User: Here are a target, a site-specific integrase from Bacillota (possibly just one domain), and an antibody Fv.

Target: MRTRIYRVQLFIDYLDDYGITSLSSLTAQHLSEYTRTIAGYHKKSISAILTTLRSFLRFLYLNGYHEKDNR

Starting Fv: VH: EVKLLESGGGLVQPGGSQKLSCAASGFTFGIGFMSWVRQAPGKGLEWIGEINKRSTFINYTPSLKDKFIISRDNAKNTLYLQMSKVRSEDTALYYCAREHPENIDYWGQGTTLTVSS VL: DIVMTQAAFSNPVTLGTSASISCRSSKSLLDDFGVTAFYWYLQKPGQSPQLLIYQVSNRFSGVPDRFSSSGSGTDFTLRISRVEAEDVGVYYCAQSTEDPWTFGGGTKLEIK

Here is the predicted structure of the unmutated complex.
């Protein structure tokens, strides 16, 4: 629970710096750009973070918050 | 160089209130979560809580939730801990800590709160 | 809350020999994504805690390679080869797999 919520909150905080105010405007480019900002982290941490965020984006798509599957 | 400097400690009467501050420098304060951790004299470490960049997610150790309020002012690079209804067991050294990305990696020197009877 | 258990004192060691410090968690620290959020911290006398090890076995920046850590699930061990005088202090284990963060009670490293 902690790790899923924590990782999503870090990503949302990142998006706020780039003016993303709606979940429906998230794109794969946003995730790709975020990945570059965390590239200095340990490899297993990066993998876990990205898996968490892809699951979150799929959740948004399946529940109608987003037009595209941006996993 | 990451630096965290706590202040605002001192002597407080039981039932009183106090606000601690933590000045941050040497890193981008608005990137991640910040934590408060305390250490009673001669005792171990107790995590108090954390706050995200936007102050939209604030999490506490459950037993401390009604006594402490964590806030931050990103324009001043400052983290705060508001304490209310303090008791003698709140006497401790209070540390500010950075989480980056998910790890508490740097700690301040701490500020001492002493609750006298 | 996850309880982190460690002995209050290590067995005293001779300078230049190896020491080990154990920590046990009341619950597995492996999360759903394959990460074990387990840490070691050192608090030297009169100082604030400093991070030694994150995610079980990764040394934090500037930590000498004579510090190593291993473990899985609920059982974790910090090893210090060639103990030096500056290694004296209290070693805390910690977890962040579940809220709240919890720390062990600390193990004081003693030198003969």
């Amino acid at each position: 629970m902690r790790t899923r919520i924590y990782r999503v909150q870090l990503f949302i905080d990142y998006l706020d710096d780039y003016g993303i105010t709606s979940l429906s405007s998230l794109t794969a480019q946003h995730l790709s750009e975020y990945t570059r900002t965390i590239a200095g982290y340990h490899k297993k941490s990066i993998s876990a973070i990205l898996t968490t965020l892809r699951s979150f984006l799929r959740f948004l798509y399946l529940n109608g918050y987003h037009e595209k599957d941006n996993r | 160089e990451v630096k965290l400097l706590e202040s605002g400690g001192g002597l407080v009467q039981p039932g009183g209130s106090q606000k601690l501050s933590c000045a941050a420098s040497g890193f981008t304060f608005g990137i991640g979560f910040m934590s408060w951790v305390r250490q009673a004299p001669g005792k171990g470490l107790e995590w108090i809580g954390e706050i995200n960049k936007r102050s939209t997610f604030i999490n506490y150790t459950p037993s401390l939730k009604d006594k402490f309020i964590i806030s931050r002012d990103n324009a001043k690079n400052t983290l705060y801990l508001q304490m209310s209804k303090v008791r003698s067991e709140d006497t401790a050294l209070y540390y500010c800590a950075r989480e980056h990305p998910e790890n508490i990696d740097y700690w301040g020197q701490g500020t001492t709160l002493t609750v006298s009877s | 809350d996850i309880v982190m258990t460690q002995a209050a004192f290590s067995n005293p060691v001779t300078l230049g020999t190896s020491a080990s410090i154990s920590c046990r968690s009341s619950k597995s620290l492996l999360d759903d994504f394959g990460v074990t959020a387990f840490y070691w911290y050192l608090q030297k006398p009169g100082q604030s805690p400093q991070l030694l090890i994150y995610q079980v076995s990764n040394r934090f920046s500037g930590v000498p390679d004579r510090f190593s850590s291993s473990g899985s699930g609920t059982d974790f061990t910090l090893r210090i080869s060639r103990v030096e005088a500056e290694d004296v202090g209290v070693y805390y284990c910690a977890q962040s797999t579940e809220d709240p963060w919890t720390f062990g009670g600390g193990t004081k490293l003693e030198i003969k």

Where does the Fv sit?

Expert: Mainly on the target's N-terminal helix, from R2 to D17, and on a second patch from Y41 to T52. Antibody residues are marked VH or VL and numbered sequentially along each chain. Nothing here is measured in a lab: structures and effects alike are computed. Each mutant is compared with the parent sequence, meaning the best design so far.

User: VH N59, in CDR-H2, only grazes target R2. Would the N59D mutant be predicted to outcompete the parent sequence?

Expert: No, plausibly it would lose. The mutant has no reliable pose, so its contacts can't be read. Target R2 already pairs with VH E50, VH E99 and VL D99, and another carboxylate may crowd too much negative charge together.

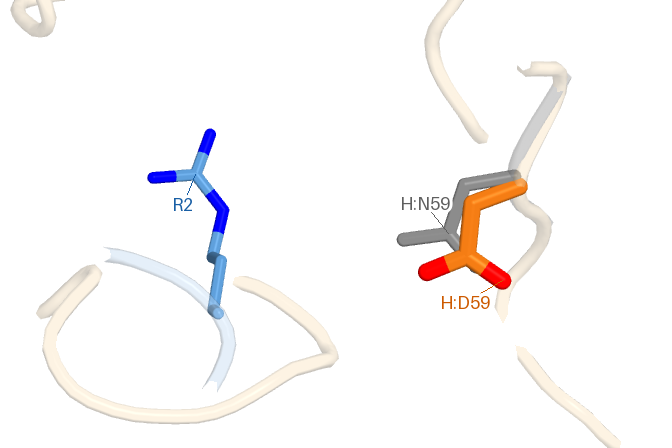
VH N59D near target R2, with the old side chain gray, the new one orange and target residues blue. Each close-up shows one of several predicted models, with close polar atoms joined by dashes; the description keeps to bonds found in a majority of the models.

User: VH H100, in CDR-H3, lightly brushes target Y41. Comment on whether H100Y favours or disfavours predicted binding.

Expert: It does neither. The tyrosine packs against target Y41 and hydrogen-bonds to the backbone of target T37, while its own backbone bonds to Y41. VL Y54 also reaches Y41. These added contacts bring no clear gain, so the histidine stays.

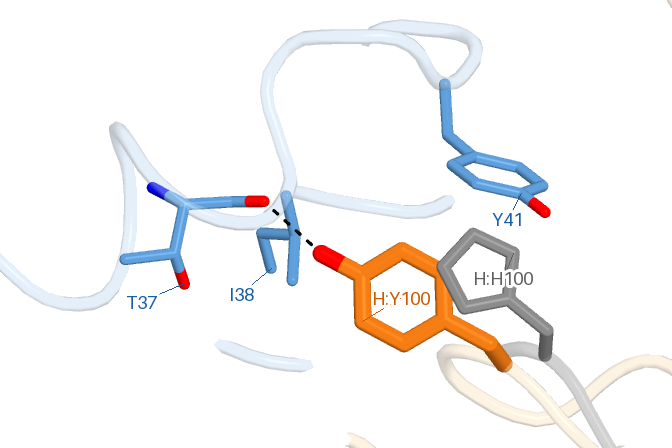
VH H100Y with target T37, I38 and Y41.

User: VH N52, in CDR-H2, hydrogen-bonds to target Q9 and D13. Will N52H let the modelled Fv engage more strongly?

Expert: No, less strongly, and no dependable pose emerges. A bulkier ring probably can't reproduce the bonds that the short amide makes against this helix.

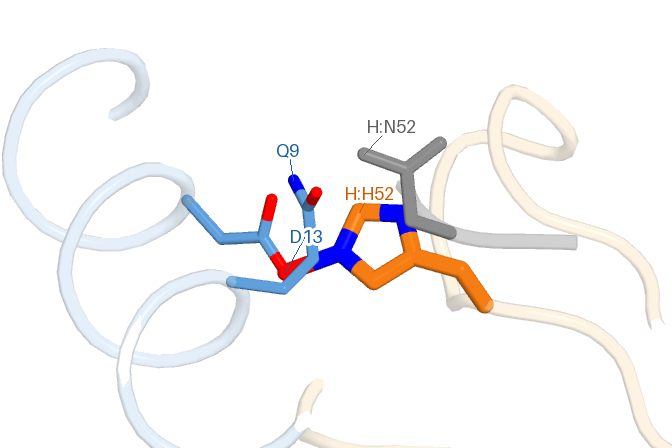
VH N52H with target Q9 and D13.

User: VH F57, in the same loop, rests on target I5 and Q9. Is F57W predicted to be better, worse or the same?

Expert: The same. Tryptophan covers those same residues, and elsewhere VL F33 picks up target R4. The larger ring seems to find nothing more to grip, and the parent sequence is unchanged.

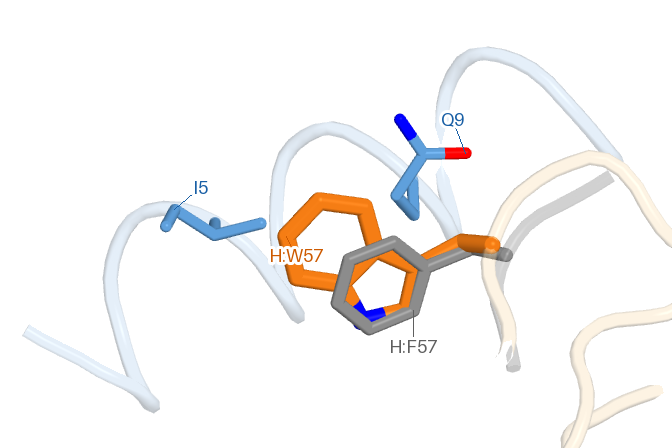
VH F57W with target I5 and Q9.

User: VL D99, in CDR-L3, packs against target R2 and forms a salt bridge with it. Weaker or stronger in the prediction: the Fv with D99N?

Expert: Stronger, and this mutant becomes the parent sequence. Asparagine keeps the packing and hydrogen-bonds to target R2, while VL F33 gains contact with target R4. With VH E50 and VH E99 already answering the arginine's charge, a neutral amide may keep a polar contact while easing repulsion among the acids.

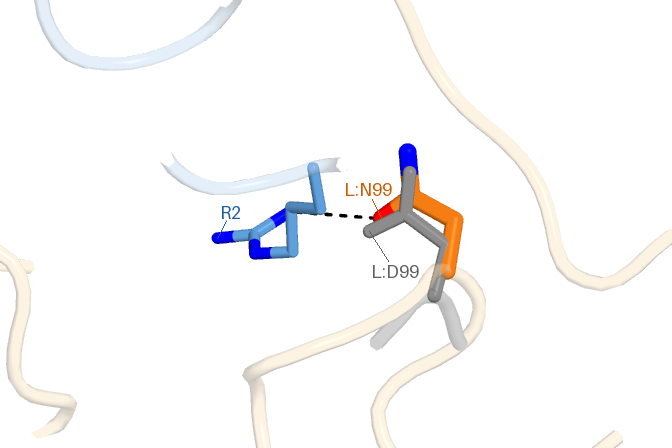
VL D99N with target R2.

User: VL N58, in CDR-L2, lies against target H42 and hydrogen-bonds to it. Would N58L be expected to outcompete the parent sequence?

Expert: Yes, plausibly it would, so it is carried forward with VL D99N. Leucine gives up the hydrogen bond but still packs on target H42, and VH K53 loses its bond to the backbone of target D13. Nonpolar cover for the histidine ring may be worth more than a hydrogen bond that water could equally supply.

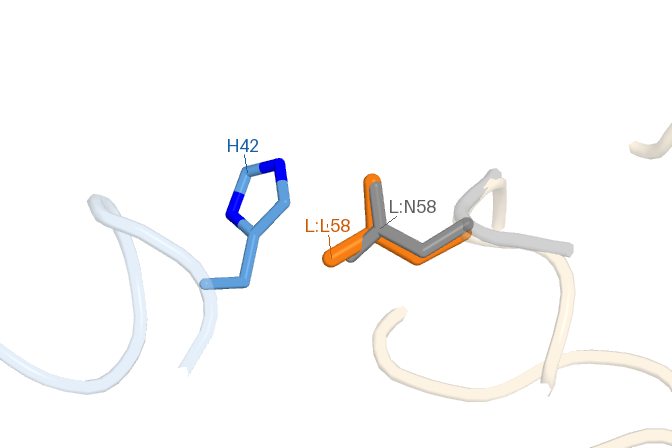
VL N58L with target H42.

User: VL V35, in CDR-L1, touches target A48. Does V35Y favour or disfavour binding in the model?

Expert: It favours binding and joins the parent sequence. Tyrosine spans target K44, S45 and A48, and VL D32 now meets target M1. Some contacts go: VH E102 packing on target R7, VL F33 on target A48, and the VL Q55 bond to target S45. The ring's wider coverage of this helix probably outweighs them.

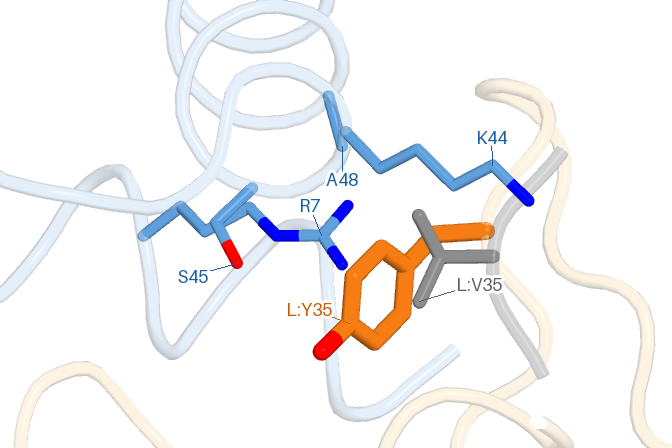
VL V35Y with target R7, K44, S45 and A48.

User: With VL Y35 now lying across target K44, S45 and A48, will Y35W give stronger predicted engagement?

Expert: No, far weaker. Tryptophan touches the same residues, but VL D31 loses its packing on target T3 and its salt bridge with target R7, and VL D32 shifts from target M1 to R4. The extra bulk seems to displace CDR-L1, suggesting that tyrosine is near the size limit.

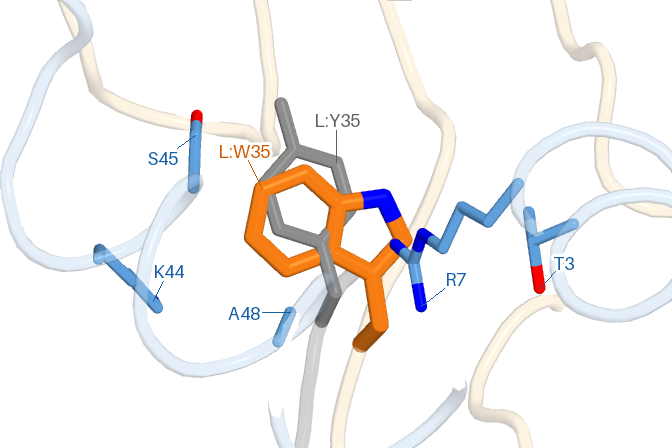
VL Y35W with target T3, R7, K44, S45 and A48.

User: VL T97, in CDR-L3, makes a backbone-to-backbone hydrogen bond with target R2. Is T97D expected to be better, worse or the same?

Expert: Much worse. The backbone bond survives, but VL D31 stops packing on target T3, VL D32 on target M1 and VL Y35 on target S45. New contacts from VH P101 to target Y6 and VL F33 to target S55 don't compensate. An added charge may unsettle the already acidic CDR-L1.

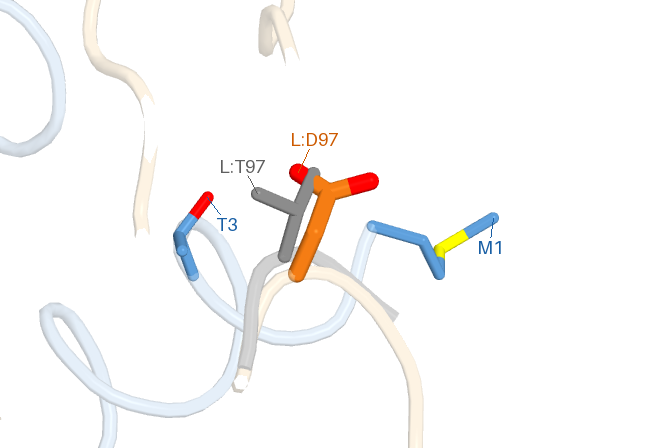
VL T97D with target M1 and T3.

User: VL F33, in CDR-L1, packs against target R4, T51 and T52. Weaker or stronger as modelled: the Fv with F33A?

Expert: Neither. Alanine touches target A48 and T51. VL Y35 slips off target S45, while VH K53 gains a hydrogen bond to the backbone of target D13 and the VH P101 backbone gains one to target Y6. The phenylalanine stays, though its ring appears dispensable.

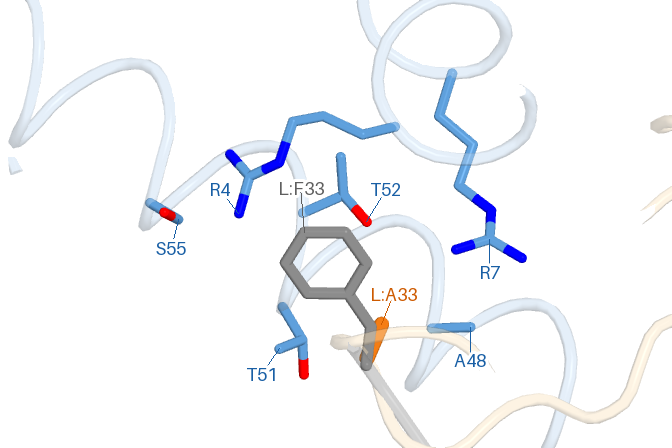
VL F33A with target R4, R7, A48, T51, T52 and S55.

User: In the current parent sequence, VH H100 packs against target Y41. Would H100G be predicted to outcompete it?

Expert: No, plausibly it would lose by a wide margin. Glycine makes a backbone hydrogen bond to target Y6 but leaves Y41. Packing is also lost between VH E102 and target Y6, VL D32 and target M1, and VL Y35 and target K44. Since tyrosine is tolerated here, a ring may both support target Y41 and steady CDR-H3, which glycine would loosen.

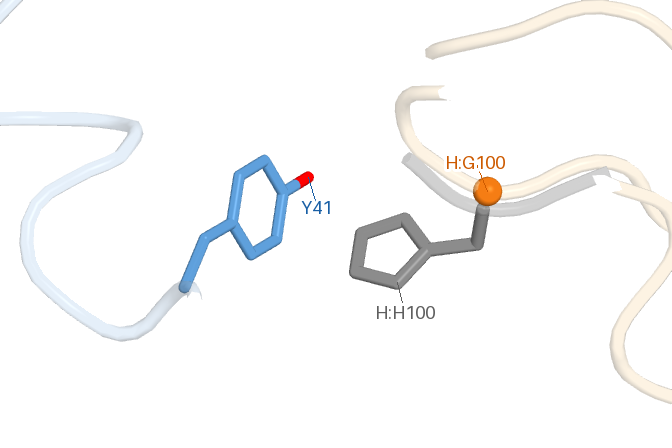
VH H100G with target Y41.

User: VH I31, in CDR-H1, has no consistent contact with the target. Comment on how I31K affects predicted binding.

Expert: It neither favours nor disfavours it, and isn't kept. Lysine finds no lasting partner either, which probably explains the indifference. Elsewhere, VH K53 bonds to the backbone of target D13, while VH N52 loses packing on target Q9 and VL Y35 on target S45.

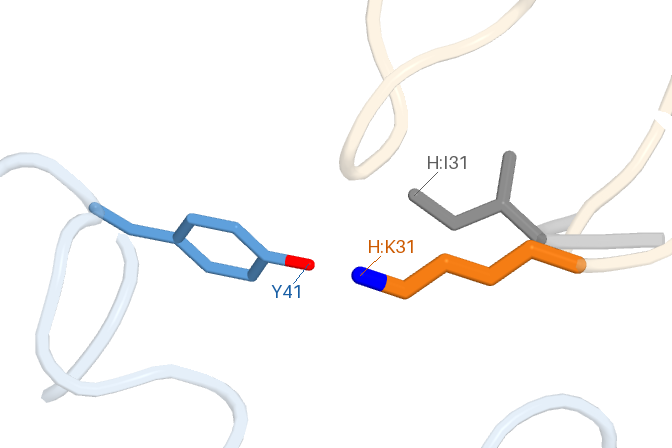
VH I31K with target Y41.

User: VH N52 now packs on target Q9 and hydrogen-bonds to target D13. Will N52Q let the Fv engage more strongly in the model?

Expert: No, less strongly. Glutamine keeps the packing but loses the bond. VH R54 also stops packing on target D13 and gains a salt bridge with target D16. Histidine fares worse here too, so the position seems to need asparagine's short reach.

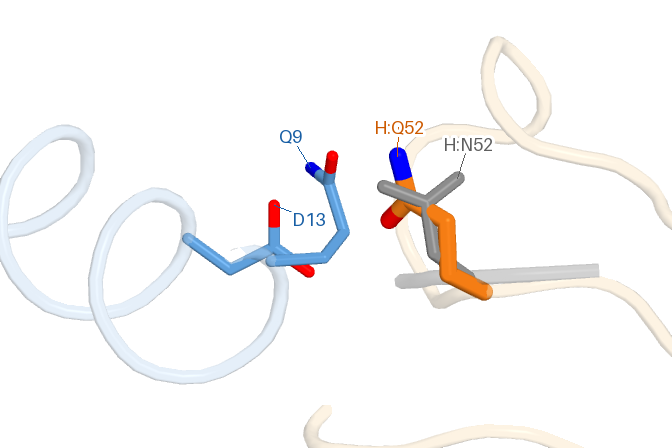
VH N52Q with target Q9 and D13.

User: VL W101, in CDR-L3, packs against target R2. Is W101D predicted to be better, worse or the same?

Expert: Far worse. Aspartate forms a salt bridge with target R2, but VL N99 loses its hold on that arginine and VL Y35 leaves target K44, although VH E102 regains packing on target R7. The indole probably provides a wall for the arginine, perhaps with cation–π attraction, that another acid can't replace.

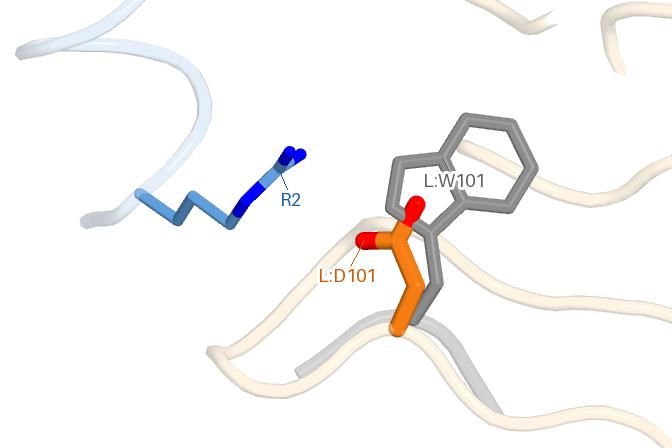
VL W101D with target R2.

User: VH F57 still rests on target I5 and Q9. Weaker or stronger in the prediction: the Fv with F57L?

Expert: Neither, so phenylalanine stays. Leucine keeps target Q9 but loses I5, and VL W101 no longer packs on target R2. Together with the tryptophan result at VH position 57, this suggests that hydrophobic side chains of various sizes will do.

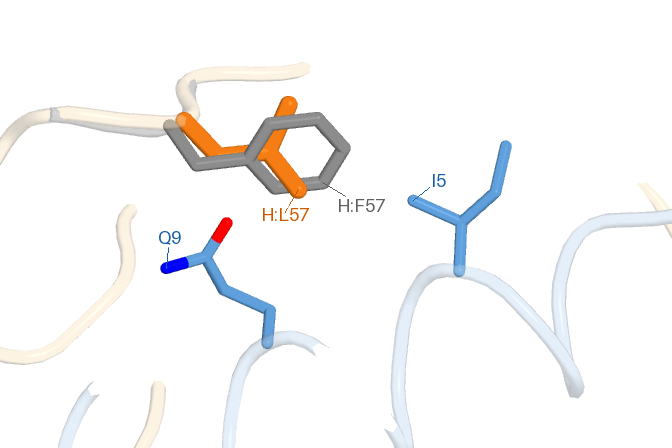
VH F57L with target I5 and Q9.

User: Which design comes out best overall?

Expert: The one carrying VL D99N, VL N58L and VL V35Y. It is predicted to bind far better than the starting Fv, with a confidently modelled interface.

Final Fv: VH: EVKLLESGGGLVQPGGSQKLSCAASGFTFGIGFMSWVRQAPGKGLEWIGEINKRSTFINYTPSLKDKFIISRDNAKNTLYLQMSKVRSEDTALYYCAREHPENIDYWGQGTTLTVSS VL: DIVMTQAAFSNPVTLGTSASISCRSSKSLLDDFGYTAFYWYLQKPGQSPQLLIYQVSLRFSGVPDRFSSSGSGTDFTLRISRVEAEDVGVYYCAQSTENPWTFGGGTKLEIK

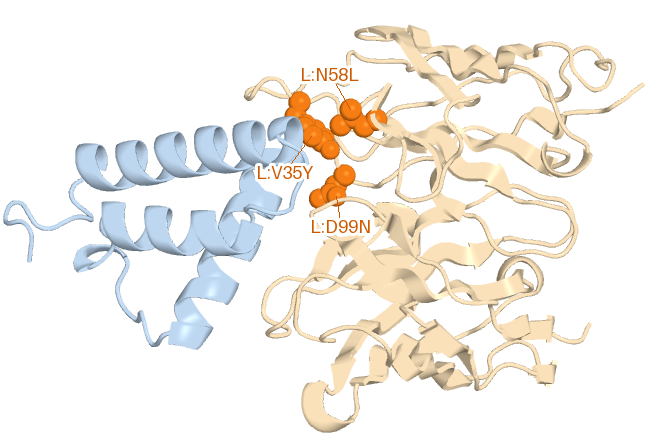
The final complex, with the target pale blue, the Fv pale orange and the substituted side chains as orange spheres.

User: What does this target want from a binder?

Expert: Around target R2, the predictions favour a mixed pocket: the acids VH E50 and E99, a neutral amide at VL 99, tryptophan at VL 101, and backbone bonds from VL S96 and T97. Further along that helix, they favour the short VH N52 amide against target Q9 and D13. The modelled interface also has VH F33 on target Y6, Q9 and L10, VH K53 and R54 pairing with target D17 and D13, and VH E102 and VL D31 pairing with target R7, though no substitution tests these.

On the second patch, the predictions favour packing: a ring at VH 100 against target Y41, leucine at VL 58 against H42, and tyrosine at VL 35 across K44, S45 and A48. VH 31, VH 57 and VL 33 tolerate the changes tried.

They disfavour extra acids near target R2, at VH 59, VL 97 or VL 101, as well as larger side chains at VH 52, tryptophan at VL 35 and glycine at VH 100.